# Minibinder design against a PqqD family protein

The target is a PqqD family protein from a Deltaproteobacteria bacterium.

Target sequence: MRDPPERRNPVKQECERFSPDTIVQATPGKTFSAVEDEVVILDLEKGTYFALDEVGRFVWERLQAPKGVEELEAAILETYEVEPDVCRNDLLELLADLDRQGLIEIVE

Starting binder sequence: INFPIKKINLPSSDENGKIFLLKALIGIWNNSDLSEEEKYDAADFIIAAIKNEEEFEEIAKYFSEEDVLILKVVFKKKLQ

Predicted starting complex, target first:
């Protein structure tokens, strides 16, 4: 059996920093606009931008106010047909990616 | 369901990606409380995505007359 893949993907280790009780929100001051099913987020200070697809947009829009990770998971499960374990893993990966880009922050 | 976070592929040669980006930037501009300095920064993104004066005139229709002046300043700088 292979070792856990943590060495192949540092994002996976960062996902484990988000517990169900963790509260997150979009970093203040990021501007964004919806286009079709997606959202584009602009970071004027860095001169960069990011696109999120439909489900990423769903999460981003809810993160405009502080939200618990468990709360986000529940909202996804209510809206989309997905297995709970898949939802949790994919949500944690998304949050880790957004955190790495400075687009979200943990609220203590 | 798949949760890909994607960095925007820069649409330098892809017309669909360019249109997508321009729509997003126009939306940001018109729906955000951008300062004048932030508008000049955002204009850099917009103007980088257009090729010529015809494309400029087309996008200008989505902005106020006051904001078009900002876009014109940035556009003329690019032409130099």
């Amino acid at each position: 059996m292979r070792d856990p893949p943590e060495r192949r993907n540092p994002v996976k280790q960062e996902c484990e920093r988000f517990s169900p009780d963790t509260i997150v929100q979009a970093t203040p001051g990021k501007t964004f606009s919806a286009v079709e099913d997606e959202v584009v987020i602009l970071d004027l200070e860095k001169g960069t931008y990011f696109a999120l697809d439909e489900v990423g947009r769903f999460v981003w829009e809810r993160l405009q106010a502080p939200k618990g990770v468990e709360e986000l998971e529940a909202a996804i499960l209510e809206t989309y047909e997905v297995e709970p374990d898949v939802c949790r893993n994919d949500l944690l990966e998304l949050l880790a990616d957004l955190d790495r880009q400075g687009l979200i922050e943990i609220v203590e | 369901i798949n949760f890909p976070i994607k960095k925007i592929n820069l649409p330098s040669s892809d017309e669909n990606g360019k249109i997508f980006l321009l729509k997003a930037l126009i939306g940001i501009w018109n729906n955000s409380d951008l300062s004048e300095e932030e508008k000049y920064d955002a204009a850099d993104f917009i103007i980088a995505a257009i090729k010529n004066e015809e494309e400029f005139e087309e996008i200008a229709k989505y902005f106020s007359e006051e904001d078009v002046l900002i876009l014109k300043v940035v556009f003329k700088k690019k032409l130099q």

All structures and effects on binding described here come from computational prediction, not from experiments.

## Helix 1 and its flanking loops

Round 1 puts tyrosine in place of Leu21 and valine in place of Ile28 in the binder's helix 1. Leu21 rests on target Tyr49, and Ile28 on target Thr31, Phe32, Ser33 and Leu42. All told, the variant is predicted to bind much more weakly. It has no reliable modelled placement, so crowding at 21 and lost packing at 28 are only possible explanations.

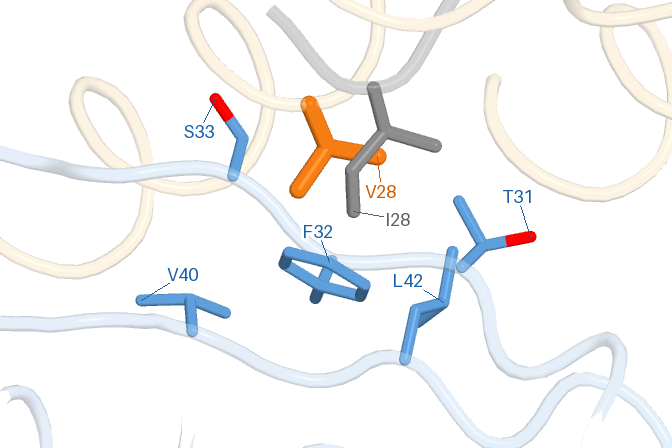
Valine in place of Ile28 near target Thr31, Phe32, Ser33 and Leu42, with the old side chain gray, the new one orange and target residues blue. Each close-up shows one of several predicted models, with close polar atoms joined by dashes; the discussion ignores those that don't recur across predictions.

Round 2 tries lysine in place of Pro4, a loop residue grazing target Asp53, and tyrosine in place of Ala24, which sits in helix 1 against target Val40. Note on this pair: predicted binding goes down sharply. The complex is uncertain, but a large ring may not fit where a methyl group meets the target's strand.

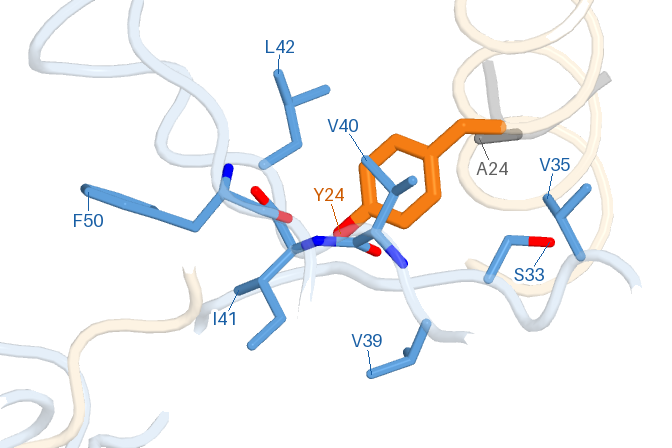
Tyrosine in place of Ala24, laid onto the earlier design's pose, near target Ser33, Val35, Val40 and Leu42.

Round 3 combines serine in place of Pro4, beside target Asp53, with alanine in place of Leu21, against target Tyr49. Relative to the best design so far, this makes a much poorer binder in the prediction. No dependable contacts emerge; a looser loop or lost hydrophobic cover could be responsible.

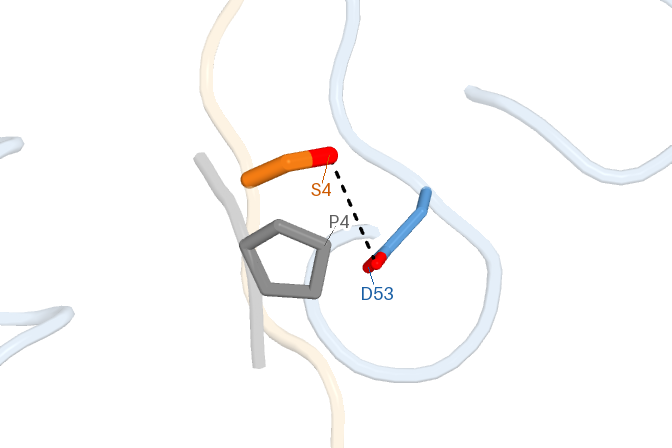
Serine in place of Pro4 near target Asp53.

Round 4 gives helix 1 isoleucine in place of Leu25, which contacts target Leu42, and tyrosine in place of Gly27, which skims target Ser33. It seems that the pair is strongly unfavorable to modelled binding. The binder's position is unresolved, though both a beta-branched residue and added bulk could disturb a closely seated helix.

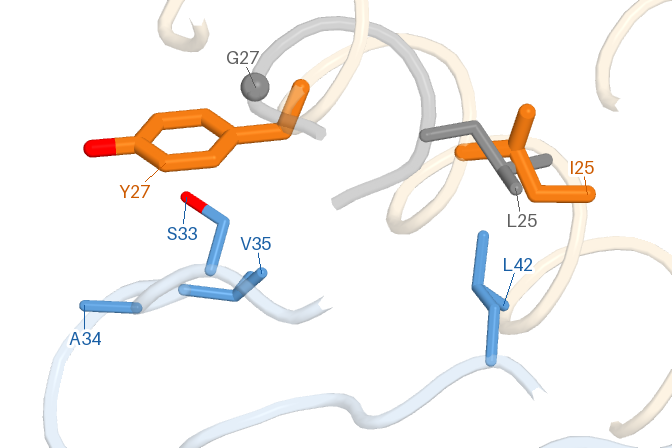
Isoleucine in place of Leu25 and tyrosine in place of Gly27, near target Ser33, Ala34, Val35 and Leu42.

Round 5 tests glutamine in place of Phe20, whose ring extends from helix 1 over target Val35, Glu38 and Val40. All told, the variant is expected to bind more weakly. Its contacts cannot be assigned with confidence, but a polar amide probably covers the valines less well than a ring.

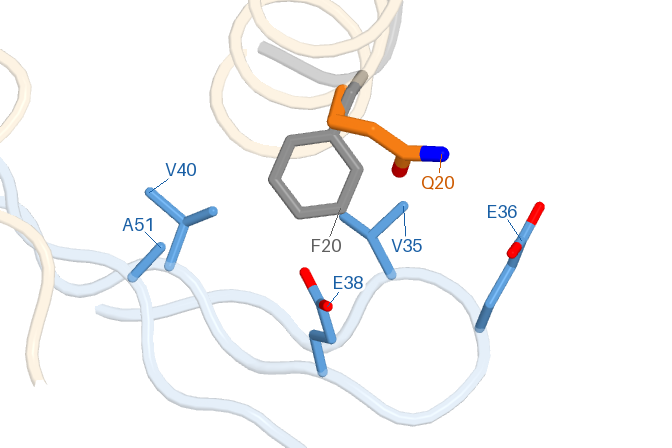
Glutamine in place of Phe20 near target Val35, Glu38 and Val40.

Round 6 puts leucine in place of Ser32, which lightly meets target Thr31 from the loop after helix 1. Note on this leucine: computed binding falls steeply. No trustworthy complex results, and the faint original contact does not explain the loss.

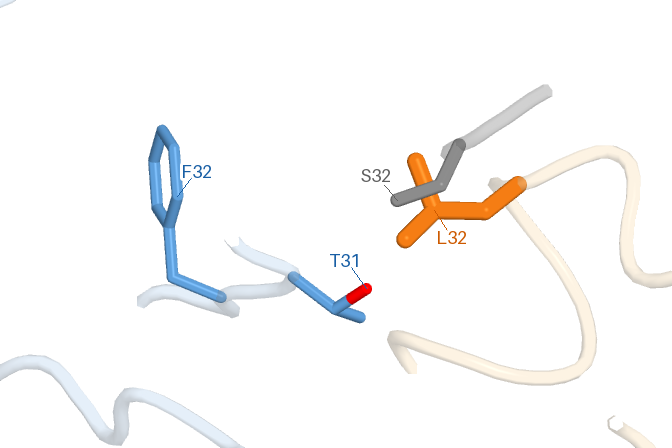
Leucine in place of binder Ser32 near target Thr31 and Phe32.

Round 7 pairs asparagine in place of Ile28, which lies against target Thr31 to Ser33 and Leu42, with glutamine in place of Ser32, near target Thr31. Relative to the best design so far, the result is a far poorer predicted binder. Its placement is uncertain; asparagine may be too polar to sit against target Leu42, though either edit could matter.

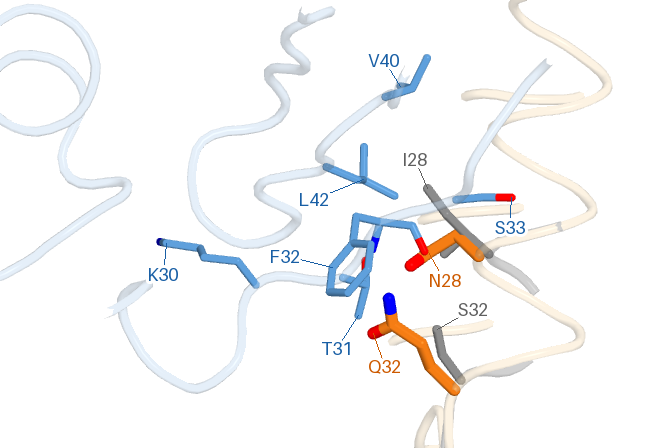
Asparagine in place of Ile28 and glutamine in place of Ser32, laid onto the earlier design's pose, near target Thr31, Phe32, Ser33 and Leu42.

## The N-terminal loop and neighboring helix contacts

Round 8, still built on the starting design, puts alanine in place of Ile1 and leucine in place of Ile5. These loop residues touch target Val82 and Leu94, respectively. It seems that the pair is roughly inconsequential for predicted binding, and it is not kept.

Binder Leu5 settles among target Phe50, Leu52, Asp97, Leu98 and Leu103, while Ala1 only grazes target Asp90 and Glu93. Binder Asn2 gains hydrogen bonds to target Asp90, but binder Leu25 leaves target Leu42. The gains and losses may cancel.

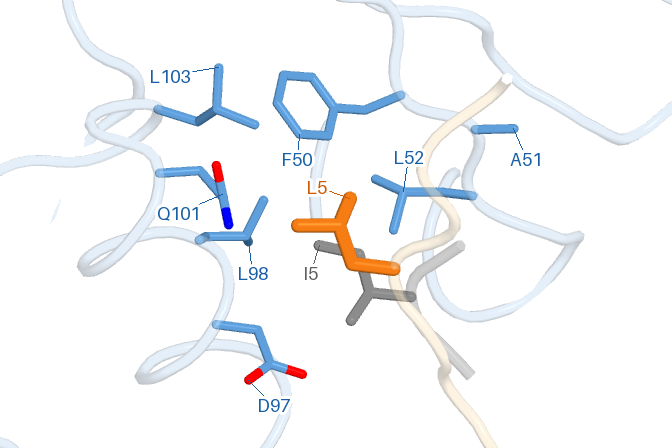
Leucine in place of Ile5 near target Phe50, Leu52, Asp97, Leu98 and Leu103.

Round 9 tries arginine in place of Asn9, a loop residue brushing target Tyr49, and leucine in place of the binder's Glu38, which leans from helix 2 onto target Leu44. All told, the variant is predicted to bind much more strongly, and it becomes the best design so far.

Arg9 forms a salt bridge with the target's Glu38 and lies against target Ala51, with a hydrogen bond joining their backbones. Leu38 only skims target Thr31 and Leu44. In helix 1, Phe20 gains contact with target Ala51, Lys23 forms a salt bridge with target Glu36, and the Ala24 backbone hydrogen-bonds to target Ser33. Binder Leu25 and Ile28 lose touch with target Leu42 and Phe32, respectively. Charge and backbone pairing plausibly anchor the loop along the target's strand, but neither edit is tested alone.

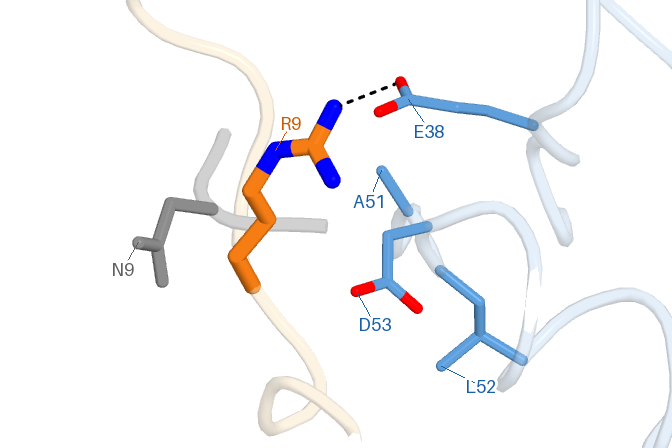
Arginine in place of Asn9, with the earlier binder laid onto the variant's pose, near target Glu38 and Ala51.

Round 10 puts leucine in place of both Phe20 and Lys23. Phe20 covers target Val35, Glu38, Val40 and Ala51, while Lys23 touches target Val35 and pairs with target Glu36. Note on these leucines: expected binding drops a long way. There is no reliable complex to inspect, but leucine offers neither the ring's broad surface nor the lysine's charge.

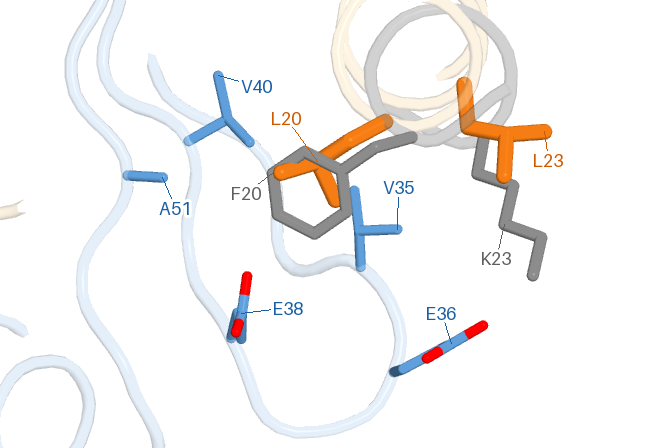
Leucine in place of Phe20 and of Lys23, near target Val35, Glu36, Glu38 and Val40.

Round 11 combines arginine in place of Lys6 with lysine in place of Phe20. Lys6, in the loop, rests on target Asp53 and makes a backbone hydrogen bond to it, and Phe20 covers the patch around target Val35 and Val40. Relative to the best design so far, this is a poorer binder in the model.

Arg6 forms a salt bridge with target Asp53, and Lys20 forms one with target Glu38 while touching target Val40. Binder Ile1 loses its packing against target Glu81, as does Arg9 against target Ala51. The new charge pairs apparently do not repay the lost packing.

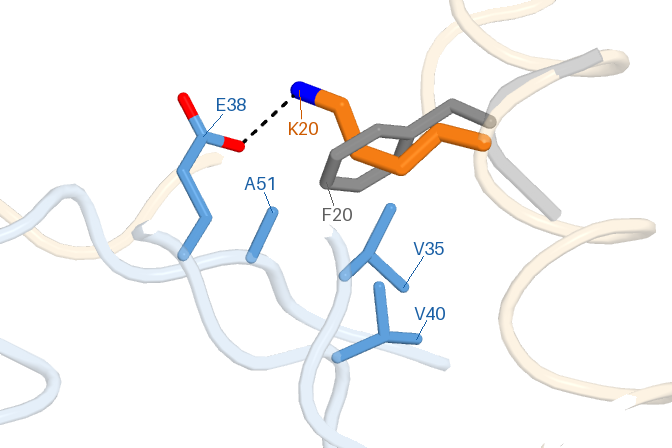
Lysine in place of Phe20 near target Val35, Glu38, Val40 and Ala51.

Round 12 introduces tryptophan in place of Phe3, a loop residue against target Val55, Tyr80 and Val82, and methionine in place of Leu21, against target Tyr49. It seems that the pair is favorable to predicted binding, and both edits are carried forward.

Trp3 keeps those neighbors, adds target Ile76, Val86, Cys87 and Asp90, and hydrogen-bonds to that aspartate. Met21 reaches target Val40 as well as Tyr49. Binder Ile1 and Lys6 lose packing against target Glu81 and Asp53, respectively. The indole probably fills its hydrophobic pocket better while supplying a hydrogen-bond donor, although flexible methionine may also contribute.

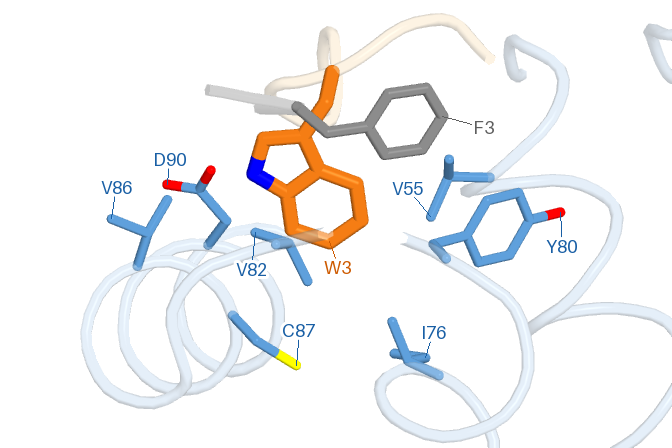
Tryptophan in place of Phe3 near target Val55, Ile76, Tyr80, Val82 and Asp90.

Round 13 tries tyrosine in place of Arg9, the partner of target Glu38 and Ala51, and asparagine in place of Pro11, a loop residue resting on target Tyr49 and Ala51. All told, the variant is computed to bind much more weakly. Tyr9 only grazes target Tyr49 to Ala51, and Asn11 skims target Gly47 and Tyr49, though binder Lys6 regains packing against target Asp53. Losing the salt bridge, backbone pairing and rigid proline together probably loosens the loop.

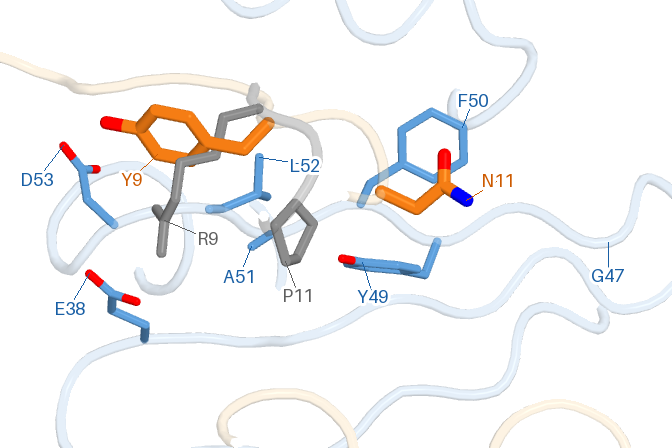
Tyrosine in place of Arg9 and asparagine in place of Pro11, near target Glu38, Tyr49 and Ala51.

Round 14 tests tryptophan in place of Met21, which contacts target Val40 and Tyr49. Note on this tryptophan: modelled binding goes down sharply. The binder finds no convincing placement. The site may lack room for a rigid ring, which would also fit the tyrosine variant in round 1.

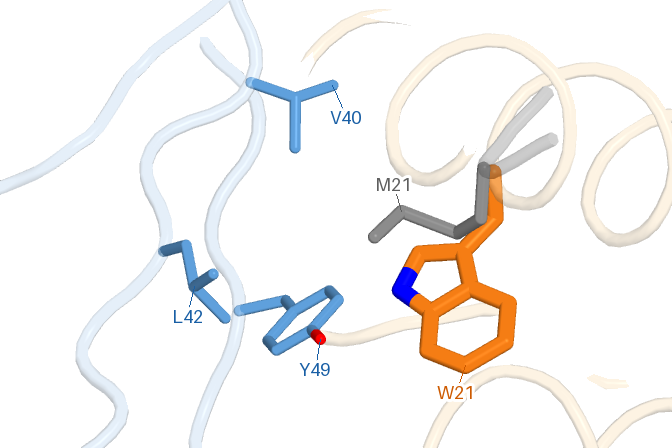
Tryptophan in place of Met21 near target Val40, Leu42 and Tyr49.

Round 15 has one edit, arginine in place of Lys6, whose backbone hydrogen-bonds to target Asp53. Relative to the best design so far, arginine makes a poorer predicted binder. Arg6 hardly meets that aspartate, and the salt bridge of round 11 does not appear. Both arginine variants lack the backbone hydrogen bond, which may explain part of their losses.

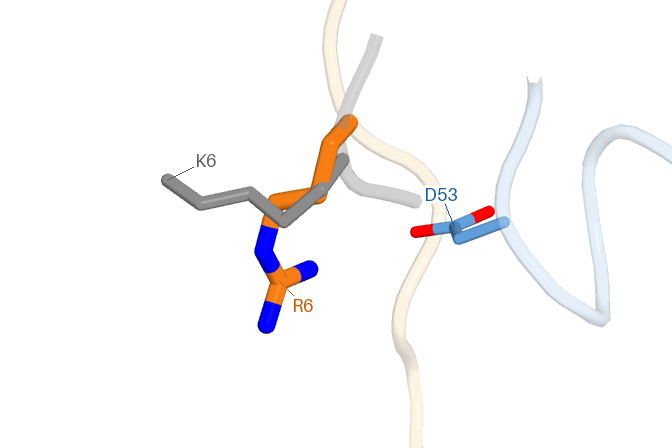
Arginine in place of Lys6 near target Asp53.

Round 16 puts isoleucine in place of Lys7, a loop residue in faint contact with target Ala51 and Asp97. It seems that the edit matters little to computed binding, and it is not kept. Ile7 merely brushes target Ala51 and Asp53, so it probably buries little hydrophobic surface.

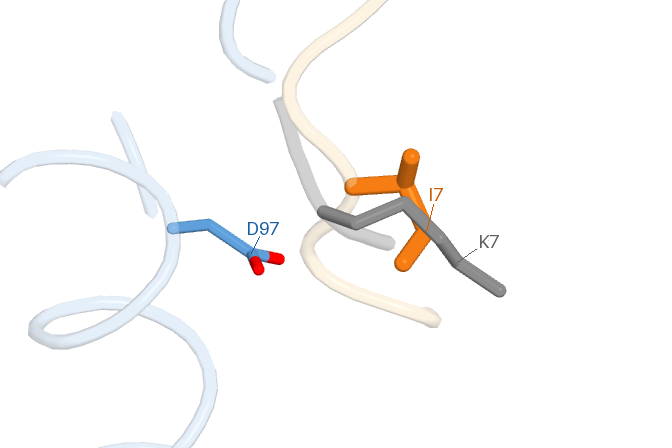
Isoleucine in place of Lys7 near target Asp97.

## Helix 2

Round 17 tries leucine in place of Phe45, which spreads from helix 2 across target Leu42, Leu44, Gly47, Thr48 and Tyr49. All told, the variant is predicted to bind more strongly, and the edit is kept. Leu45 retains target Leu44, Gly47 and Tyr49. Binder Asp41 now touches target Leu44, while Trp3 loses target Cys87. A smaller side chain may let the helix settle more comfortably, but the contacts alone do not explain the gain.

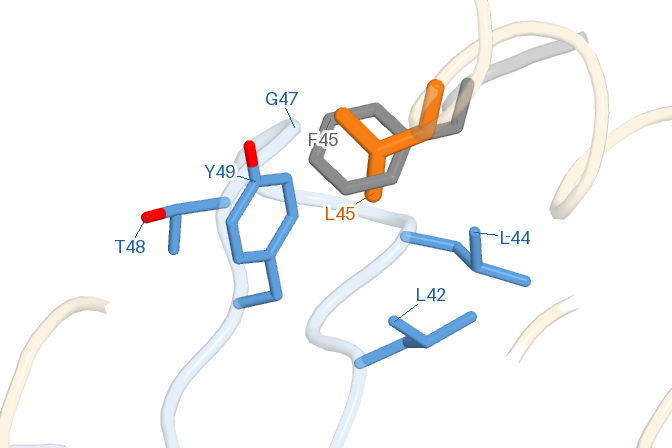
Leucine in place of Phe45 near target Leu42, Leu44, Gly47, Thr48 and Tyr49.

## The whole interface

The best design overall carries Trp3, Arg9, Met21, Leu38 and Leu45. Its modelled interface is confident, and it is predicted to bind much more strongly than the starting design.

Final binder sequence: INWPIKKIRLPSSDENGKIFMLKALIGIWNNSDLSEELKYDAADLIIAAIKNEEEFEEIAKYFSEEDVLILKVVFKKKLQ

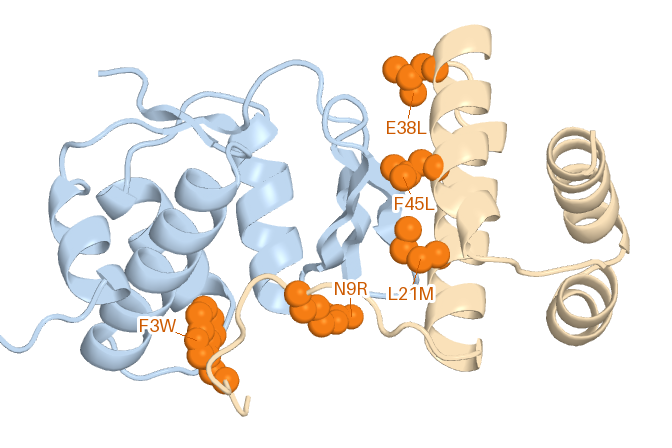
The final complex, with the target pale blue, the binder pale orange and side chains that differ from the start shown as orange spheres.

In the binder's loop, the predictions favor a large aromatic hydrogen-bond donor at 3, facing the pocket beside target Asp90. They also favor arginine at 9, paired with target Glu38 and Ala51, with Ile8 and Pro11 providing hydrophobic contact on either side. Trp3 and Arg9 each arrive with a partner edit, so their individual contributions are inferred.

Along helix 1, the favored pattern is an aromatic ring at 20, a flexible hydrophobic chain at 21, lysine at 23 for target Glu36, a small residue at 24 and isoleucine at 28. In helix 2, leucine at 45 suits the surface around target Leu44 and Tyr49 better than phenylalanine does.

Single edits predict a cost for arginine at binder position 6, glutamine at 20, tryptophan at 21 and leucine at 32. Paired edits suggest, less firmly, avoiding bulky rings at 24 and 27, a polar residue at 28, and new salt bridges that come at the expense of hydrophobic packing or backbone hydrogen bonds.